Designing a minibinder for GTPase IMAP family member 5-like

The target is GTPase IMAP family member 5-like, from Carassius.

Target sequence: MSSTETRVIVSHNPPRRRKKSKSPPPLDMSVLRIVLLGKSVSENSLVGNLILGRAAFDSESPPDVVERVGGRLKDRHLIIINSPQLLQRNVSDQQITHTVRECVFLSDPGPHVFILALQYKDFTKKDLRRVKQVLKEFNDHAIKRTIVLTTDKASQRGASVKANEFIQQLTAECGGGHVQHNND

Starting binder sequence: MIKIAIKILKEYRESYLNARVFWYIMKKNGGENPEEAEEYMRTLMEILEQLIRILLRELEEEEEEEQ

This is the structural model for those sequences.
């Protein structure tokens, strides 16, 4: 007697939009879900810790590990999904797809907002293309939910005129605007 | 929906301005550079403002689709 799998009718198809057009849970009682992207583990950890108000992420996390950390802001729960590995130029398309799928799973039913931590001193045309590729892998609307955060100055030593142009280009497409952190 | 987003912004301002972010940054700096802590707090407030704007826009778009 063969056992019948009672699992899923597998008509799996391209990612459902999760009908998210109806789905952000009520903000007052829901979990706020944030994905952090960037090239630098230390900068991503700083941003995540800033939002959480504690040292929840450290710089010793393996580059290929997606991390989820939960927190509270008074009556609001939030989760932060930290994945600086996605913006590494050497990451294959298969690895991008796998890691994005993991981020979506960890932020079920999907992220509300993306925060993209970038540095002018280390932003190339290839990085611009990779950022757009990664955001599209999440879904076509992800770029409209993305905040660009720069943690160094456009005019600082080491920053190129081209990096400034690429970040301006990206910011113009992102729906969350540009936040500049001013270091001394 | 809009009331919820405003409540979230107030929650973040009250919580972070009073305690956690300032304390985290001061500890990270060994109790030095309050100017740096103030800039981190300003940065956080800008991040939260943009996050709230995104959420409000998404809620408005969903309401329009349901009509």

All structures and binding effects described here are computed estimates that only experiments could confirm.

What does Y24E+I25V+Y40S do to the starting binder? Predicted binding stays about level, so the starting design remains the parent sequence. Glu24 gives up the tyrosine's hydrogen bond to target Asn49 and its packing around Gly53 to Ala55, while Ser40 only grazes target Leu50 and His181. Binder position 25 has no lasting contact either way. The binder shifts, and new contacts between its first helix and target Ser30, Val31 and His112 may compensate.

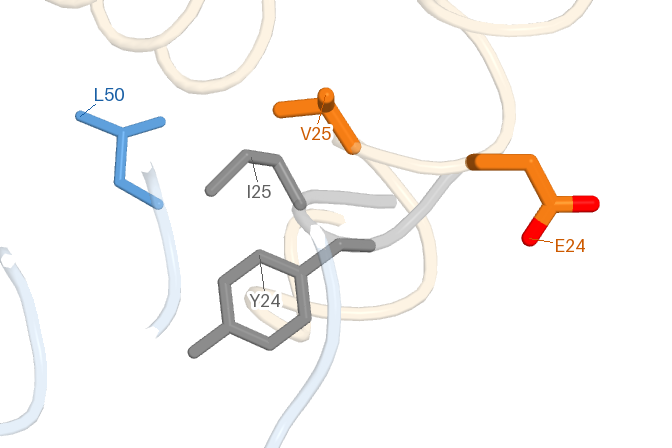
Y24E+I25V near target Leu50, with the old binder overlaid on the new pose, old side chains in gray, new ones in orange and target residues in blue. Each close-up shows one of several predicted models, with close polar atoms joined by dashes; the description keeps to bonds found in a majority of the models.

How does the binder fare with Q50E+L51W? It suffers a large predicted loss, and the parent sequence stands. Binder Gln50 originally lies against target Ile147 and Gly176, and Leu51 against Leu32, Ile34 and Val113. The variant cannot be placed reliably. A new charge and a bulky ring may both be hard to accommodate on this nonpolar surface.

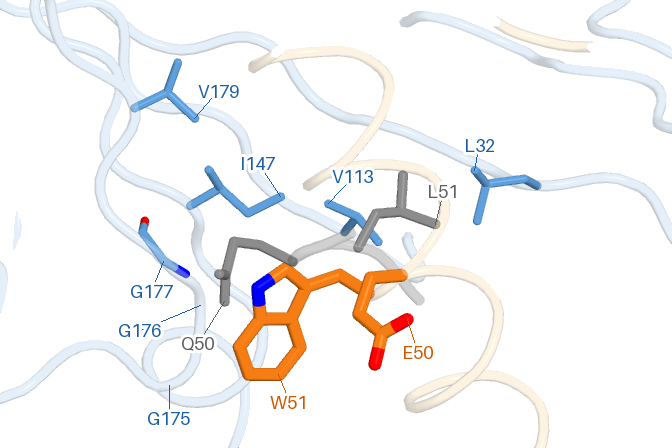
Q50E+L51W, with target Leu32, Val113, Ile147 and Gly176.

What follows from L44A+L55P? A predicted loss, so neither change is kept. The short Ala44 still touches target Leu50 but no longer reaches Ile51, and Pro55 loses the leucine's contact with target His112. Proline also lacks the backbone NH that a helix uses for hydrogen bonding, which may contribute to the binder's shift in position.

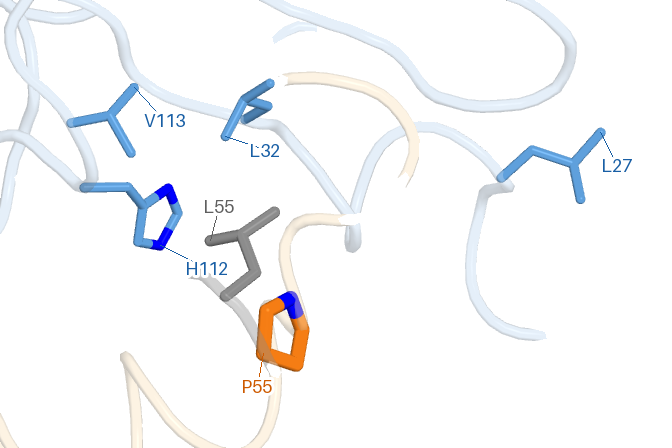
L55P, with target Leu27, Leu32, His112 and Val113.

What happens when E11R+T43R adds two arginines? The predicted loss is large, and both are dropped. In the parent sequence, Glu11 sits near the like charge of target Asp75, and Thr43 hydrogen bonds to target His181. Arginine might relieve that repulsion at position 11 yet be too long to replace the threonine. With no dependable model of the complex, this remains a guess.

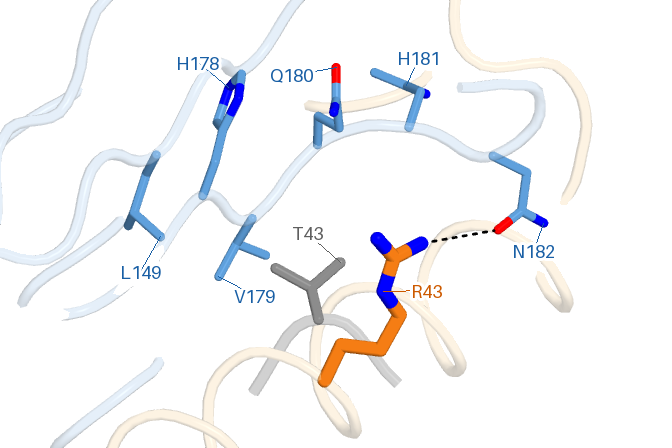
T43R, with target Leu149 and His178 through Asn182.

Where does Y12F+E39L+E66K leave the design? Predicted binding is essentially unchanged, and the parent sequence stays. Phe12 still rests on target Leu32 and Leu73, though not Leu78. Leu39 keeps the packing on target His181 and Asn182 without the glutamate's hydrogen bonds to Asn182, suggesting that those bonds are dispensable. Binder position 66 has no stable partner before or after.

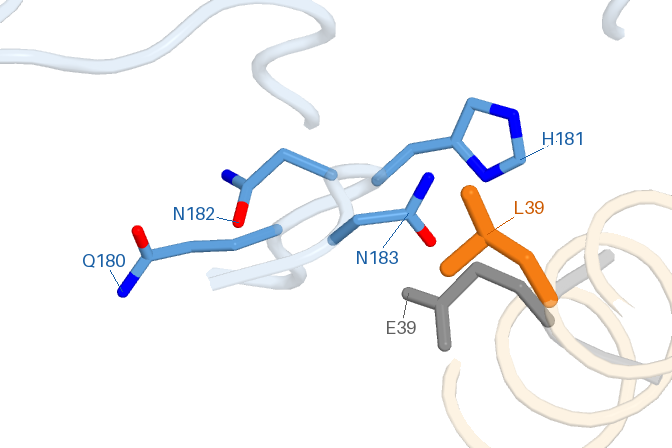
E39L, with target Gln180 through Asn183.

What is the effect of I25A+L55M? Neither a gain nor a loss is predicted, and the pair is not adopted. Binder position 25 remains without a regular contact, while Met55 meets target His112 as the leucine does. One flexible nonpolar side chain appears able to stand in for another here.

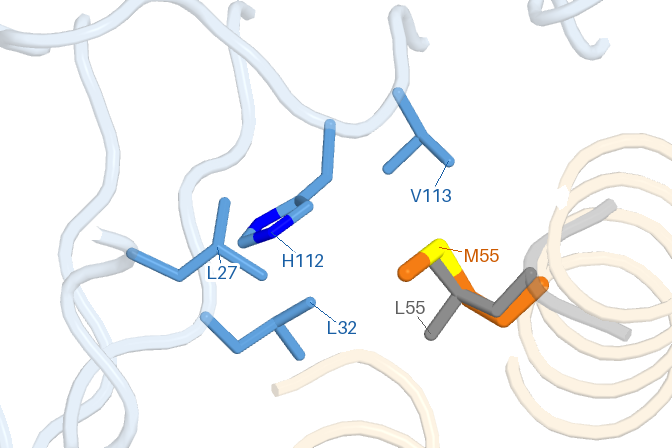
L55M, with target Leu27, Leu32, His112 and Val113.

How does Y16R+L55Y compare with the parent sequence? It gives a predicted loss and is set aside. Arg16 loses the tyrosine's contact with target Leu73, and Tyr55 lies against target Met29 instead of His112. Either a charged replacement for a packing ring or an oversized residue at binder position 55 could be responsible.

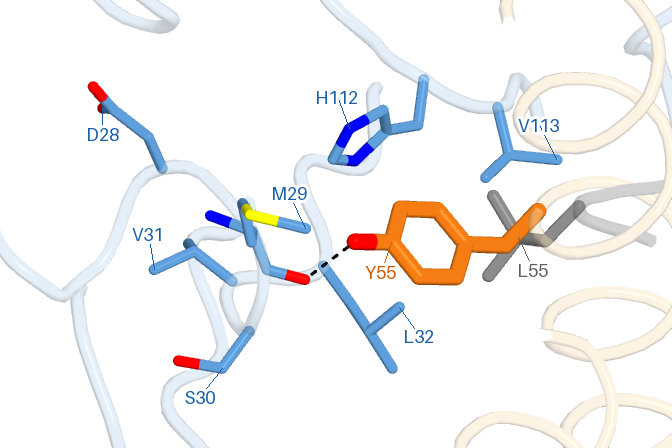
L55Y, with target Met29, Leu32, His112 and Val113.

What comes of E11D+I54T+E62N? This round brings a large predicted loss, and nothing is carried forward. Binder Ile54 spans target Val113, Arg145, Ile147 and Gly176, whereas the smaller, more polar threonine touches only Arg145. That lost packing is the likeliest cause, since Asp11 retains the like charge near target Asp75 and binder Glu62 has only glancing contact to lose.

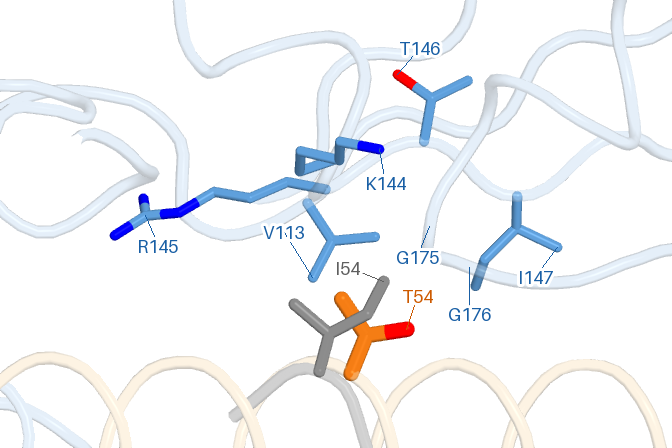
I54T, with target Val113, Arg145, Ile147 and Gly176.

How does the design respond to A5G+L51F+R57E? With a predicted loss, leaving the parent sequence in place. Phe51 keeps the leucine's partners, but Glu57 cannot donate the arginine's hydrogen bonds to the backbone of target Lys144 and Gly175. Those missing bonds plausibly matter. Binder Gly5 has no lasting target contact, though it may loosen the first helix.

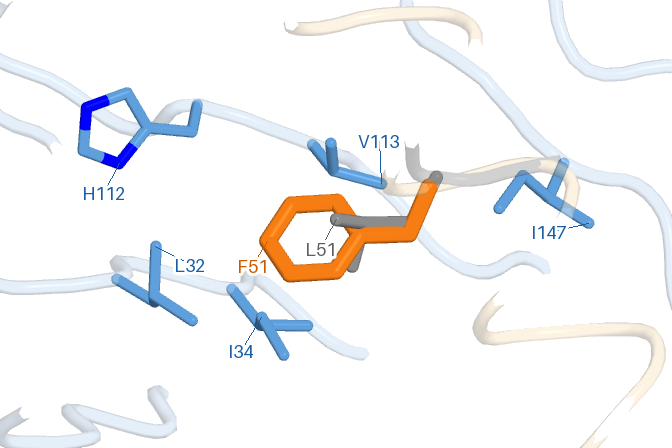
L51F, with target Leu32, Ile34 and Val113.

What does A5M+L44W bring? A loss is predicted, and the pair is discarded. Met5 only brushes target Met29 and Ser30, and Trp44 covers target Leu50 and Ile51 as the leucine does. However, binder Leu51 loses touch with target Ile34, hinting that the large ring disturbs nearby packing.

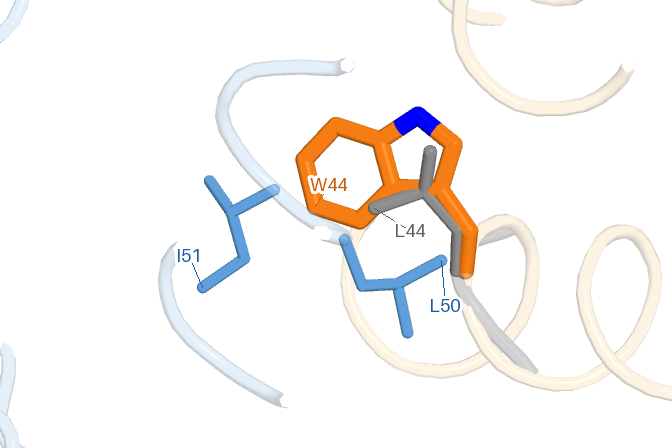
L44W, with target Leu50 and Ile51.

What results from K7M+T43Y+L51N? A large predicted loss rules the set out, and the binder's placement is too uncertain to read new contacts. Binder Lys7 has no regular partner to lose. More probably, tyrosine fits poorly where Thr43 bonds to target His181, or polar Asn51 is ill suited to target Leu32, Ile34 and Val113, or both.

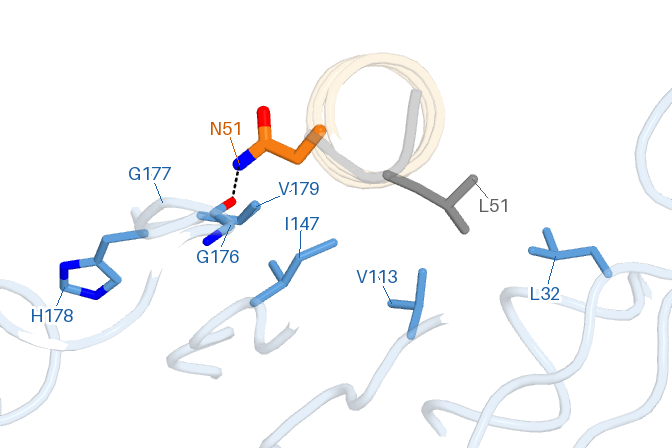
L51N, with target Leu32, Val113 and Ile147.

How does E11Q+Y12F+Y16L turn out? It is a predicted loss and is not retained. Gln11 moves to target Arg76, Phe12 leaves target Leu32, and Leu16 loses target Leu73. The binder also shifts, stripping much of the packing from its Tyr24. Since Y12F is tolerated in an earlier combination, suspicion falls more on the other changes.

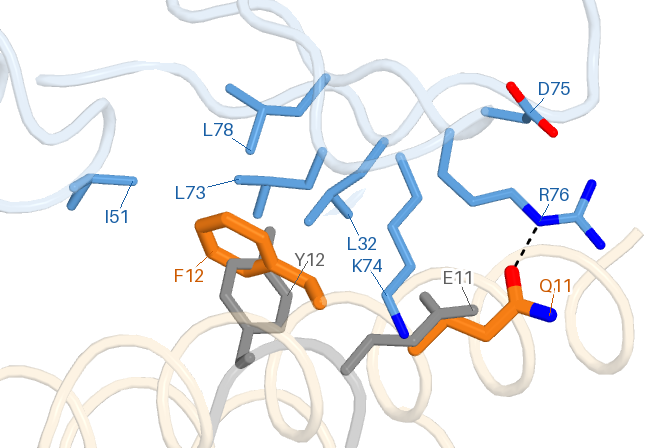
E11Q+Y12F, with target Leu32, Leu73, Arg76 and Leu78.

What about L51F+R57N? The outcome is a predicted loss, so the parent sequence holds. Phe51 trades target Ile34 for Met29 and His112, and the short Asn57 no longer reaches the backbone of target Lys144 and Gly175. Both rounds with Phe51 also remove binder Arg57, so the ring's effect cannot be separated from that of the lost hydrogen bonds.

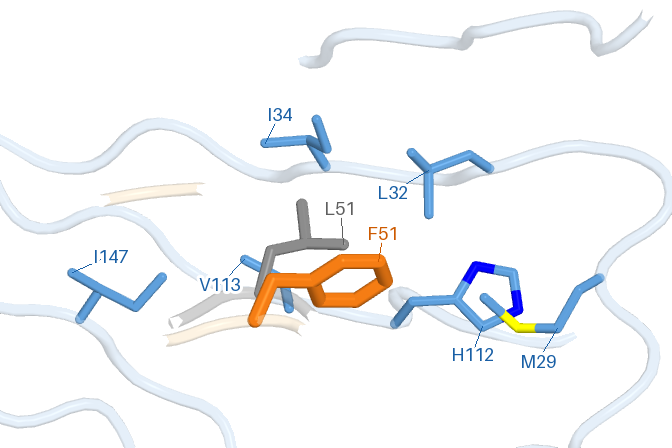
L51F, with target Met29, Leu32, Ile34, His112 and Val113.

What happens with E14D+L51M? It yields a predicted gain and becomes the parent sequence. Met51 keeps target Ile34 and Val113 and exchanges Leu32 for Ile115; its flexible, unbranched chain may fit this patch better. Binder Leu9 now covers target Leu32, and binder Tyr12 hydrogen bonds to the backbone of target Ile51. Asp14 loses the salt bridge to target Lys74, making methionine the more plausible contributor, although neither change is tested alone.

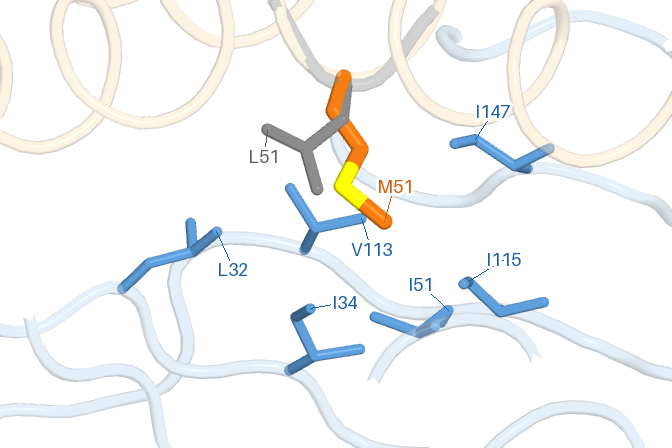
L51M, with target Leu32, Ile34, Val113 and Ile115.

How does F22N+E46Q+Q50A affect this parent sequence? It produces a predicted loss and is dropped. Asn22 only skims target Lys74, Gln46 stays on target Val179, and Ala50 keeps target Ile147 but loses Gly176. The binder shifts, giving up the newly formed Leu9 contact and Tyr12 hydrogen bond, which may account for the decline.

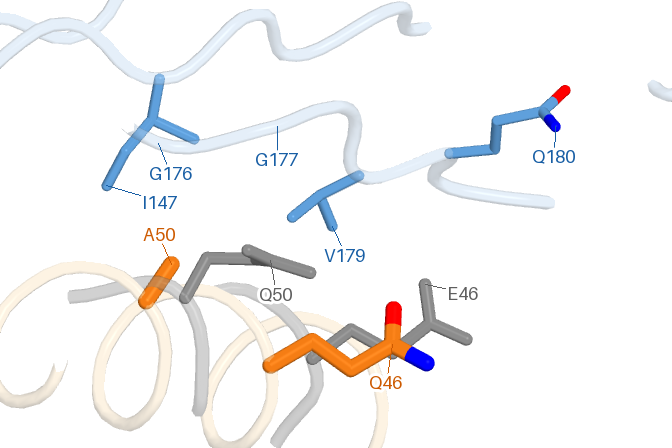
E46Q+Q50A, with target Ile147, Gly176 and Val179.

What does Y12I+Y24E+Q50G do? The prediction is a loss, and the parent sequence is unchanged. Ile12 has no hydroxyl to bond to the backbone of target Ile51, Glu24 leaves the target surface around Asn49, and Gly50 scarcely meets target Ile147 and Gly176. The pose moves too. Because Y24E appears in a neutral round, the other two changes may matter more, with glycine possibly weakening the helix as well.

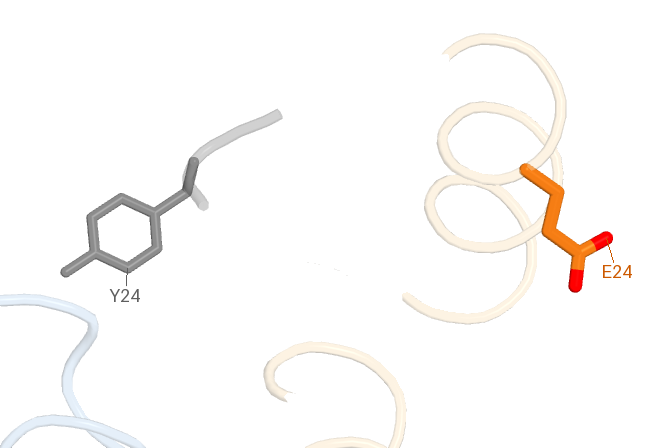
Y24E, with the old binder overlaid on the new pose and no target residue near enough to draw.

Where does N29L+E46Q+I47L lead? To a predicted gain, and all three changes are kept. Leu29 makes a contact with target Leu50 that the asparagine lacks. Leu47 keeps target Val179 and also reaches Ile51 and Ile115, while Gln46 stays on Val179. Broader nonpolar packing probably outweighs the loss of binder Tyr24's hydrogen bond to target Asn49, though no single change can be credited.

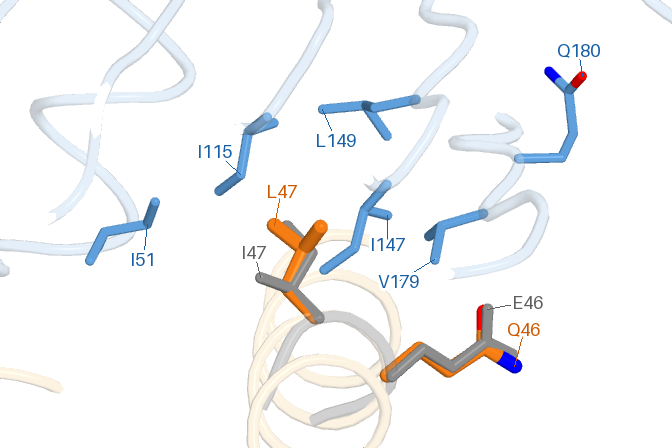
E46Q+I47L, with target Ile51, Ile115 and Val179.

The best design overall carries E14D+N29L+E46Q+I47L+L51M. It shows a large predicted gain over the start, and its interface is modelled with confidence.

Final binder sequence: MIKIAIKILKEYRDSYLNARVFWYIMKKLGGENPEEAEEYMRTLMQLLEQMIRILLRELEEEEEEEQ

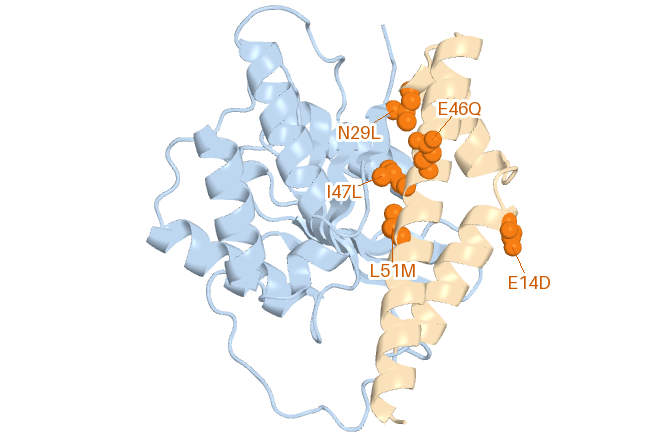
The whole final complex, with the target in pale blue, the binder in pale orange and the side chains of E14D+N29L+E46Q+I47L+L51M as orange spheres.

The predictions favor a binder whose third helix lays medium-sized nonpolar side chains across target Ile34, Leu50, Ile51, Val113, Ile115, Ile147 and Val179. Binder Leu44, Leu47, Met51, Ile54 and Leu55 form this core, with methionine also tolerated at 55 and Leu29 adding cover from the second helix. Around it, the favored design has a compact hydroxyl residue, Thr43, bonded to target His181, and a long donor, Arg57, reaching the backbone of target Lys144 and Gly175. Binder Tyr12 combines ring packing with a backbone hydrogen bond, and Glu58, never varied, pairs with target Arg145.

Since the changes always come in groups, the cautions are inferences. The predictions argue against bulky rings at binder positions 43, 44, 51 and 55, small or polar replacements in the core, proline in the third helix, and giving up the hydrogen bonds of Thr43 or Arg57.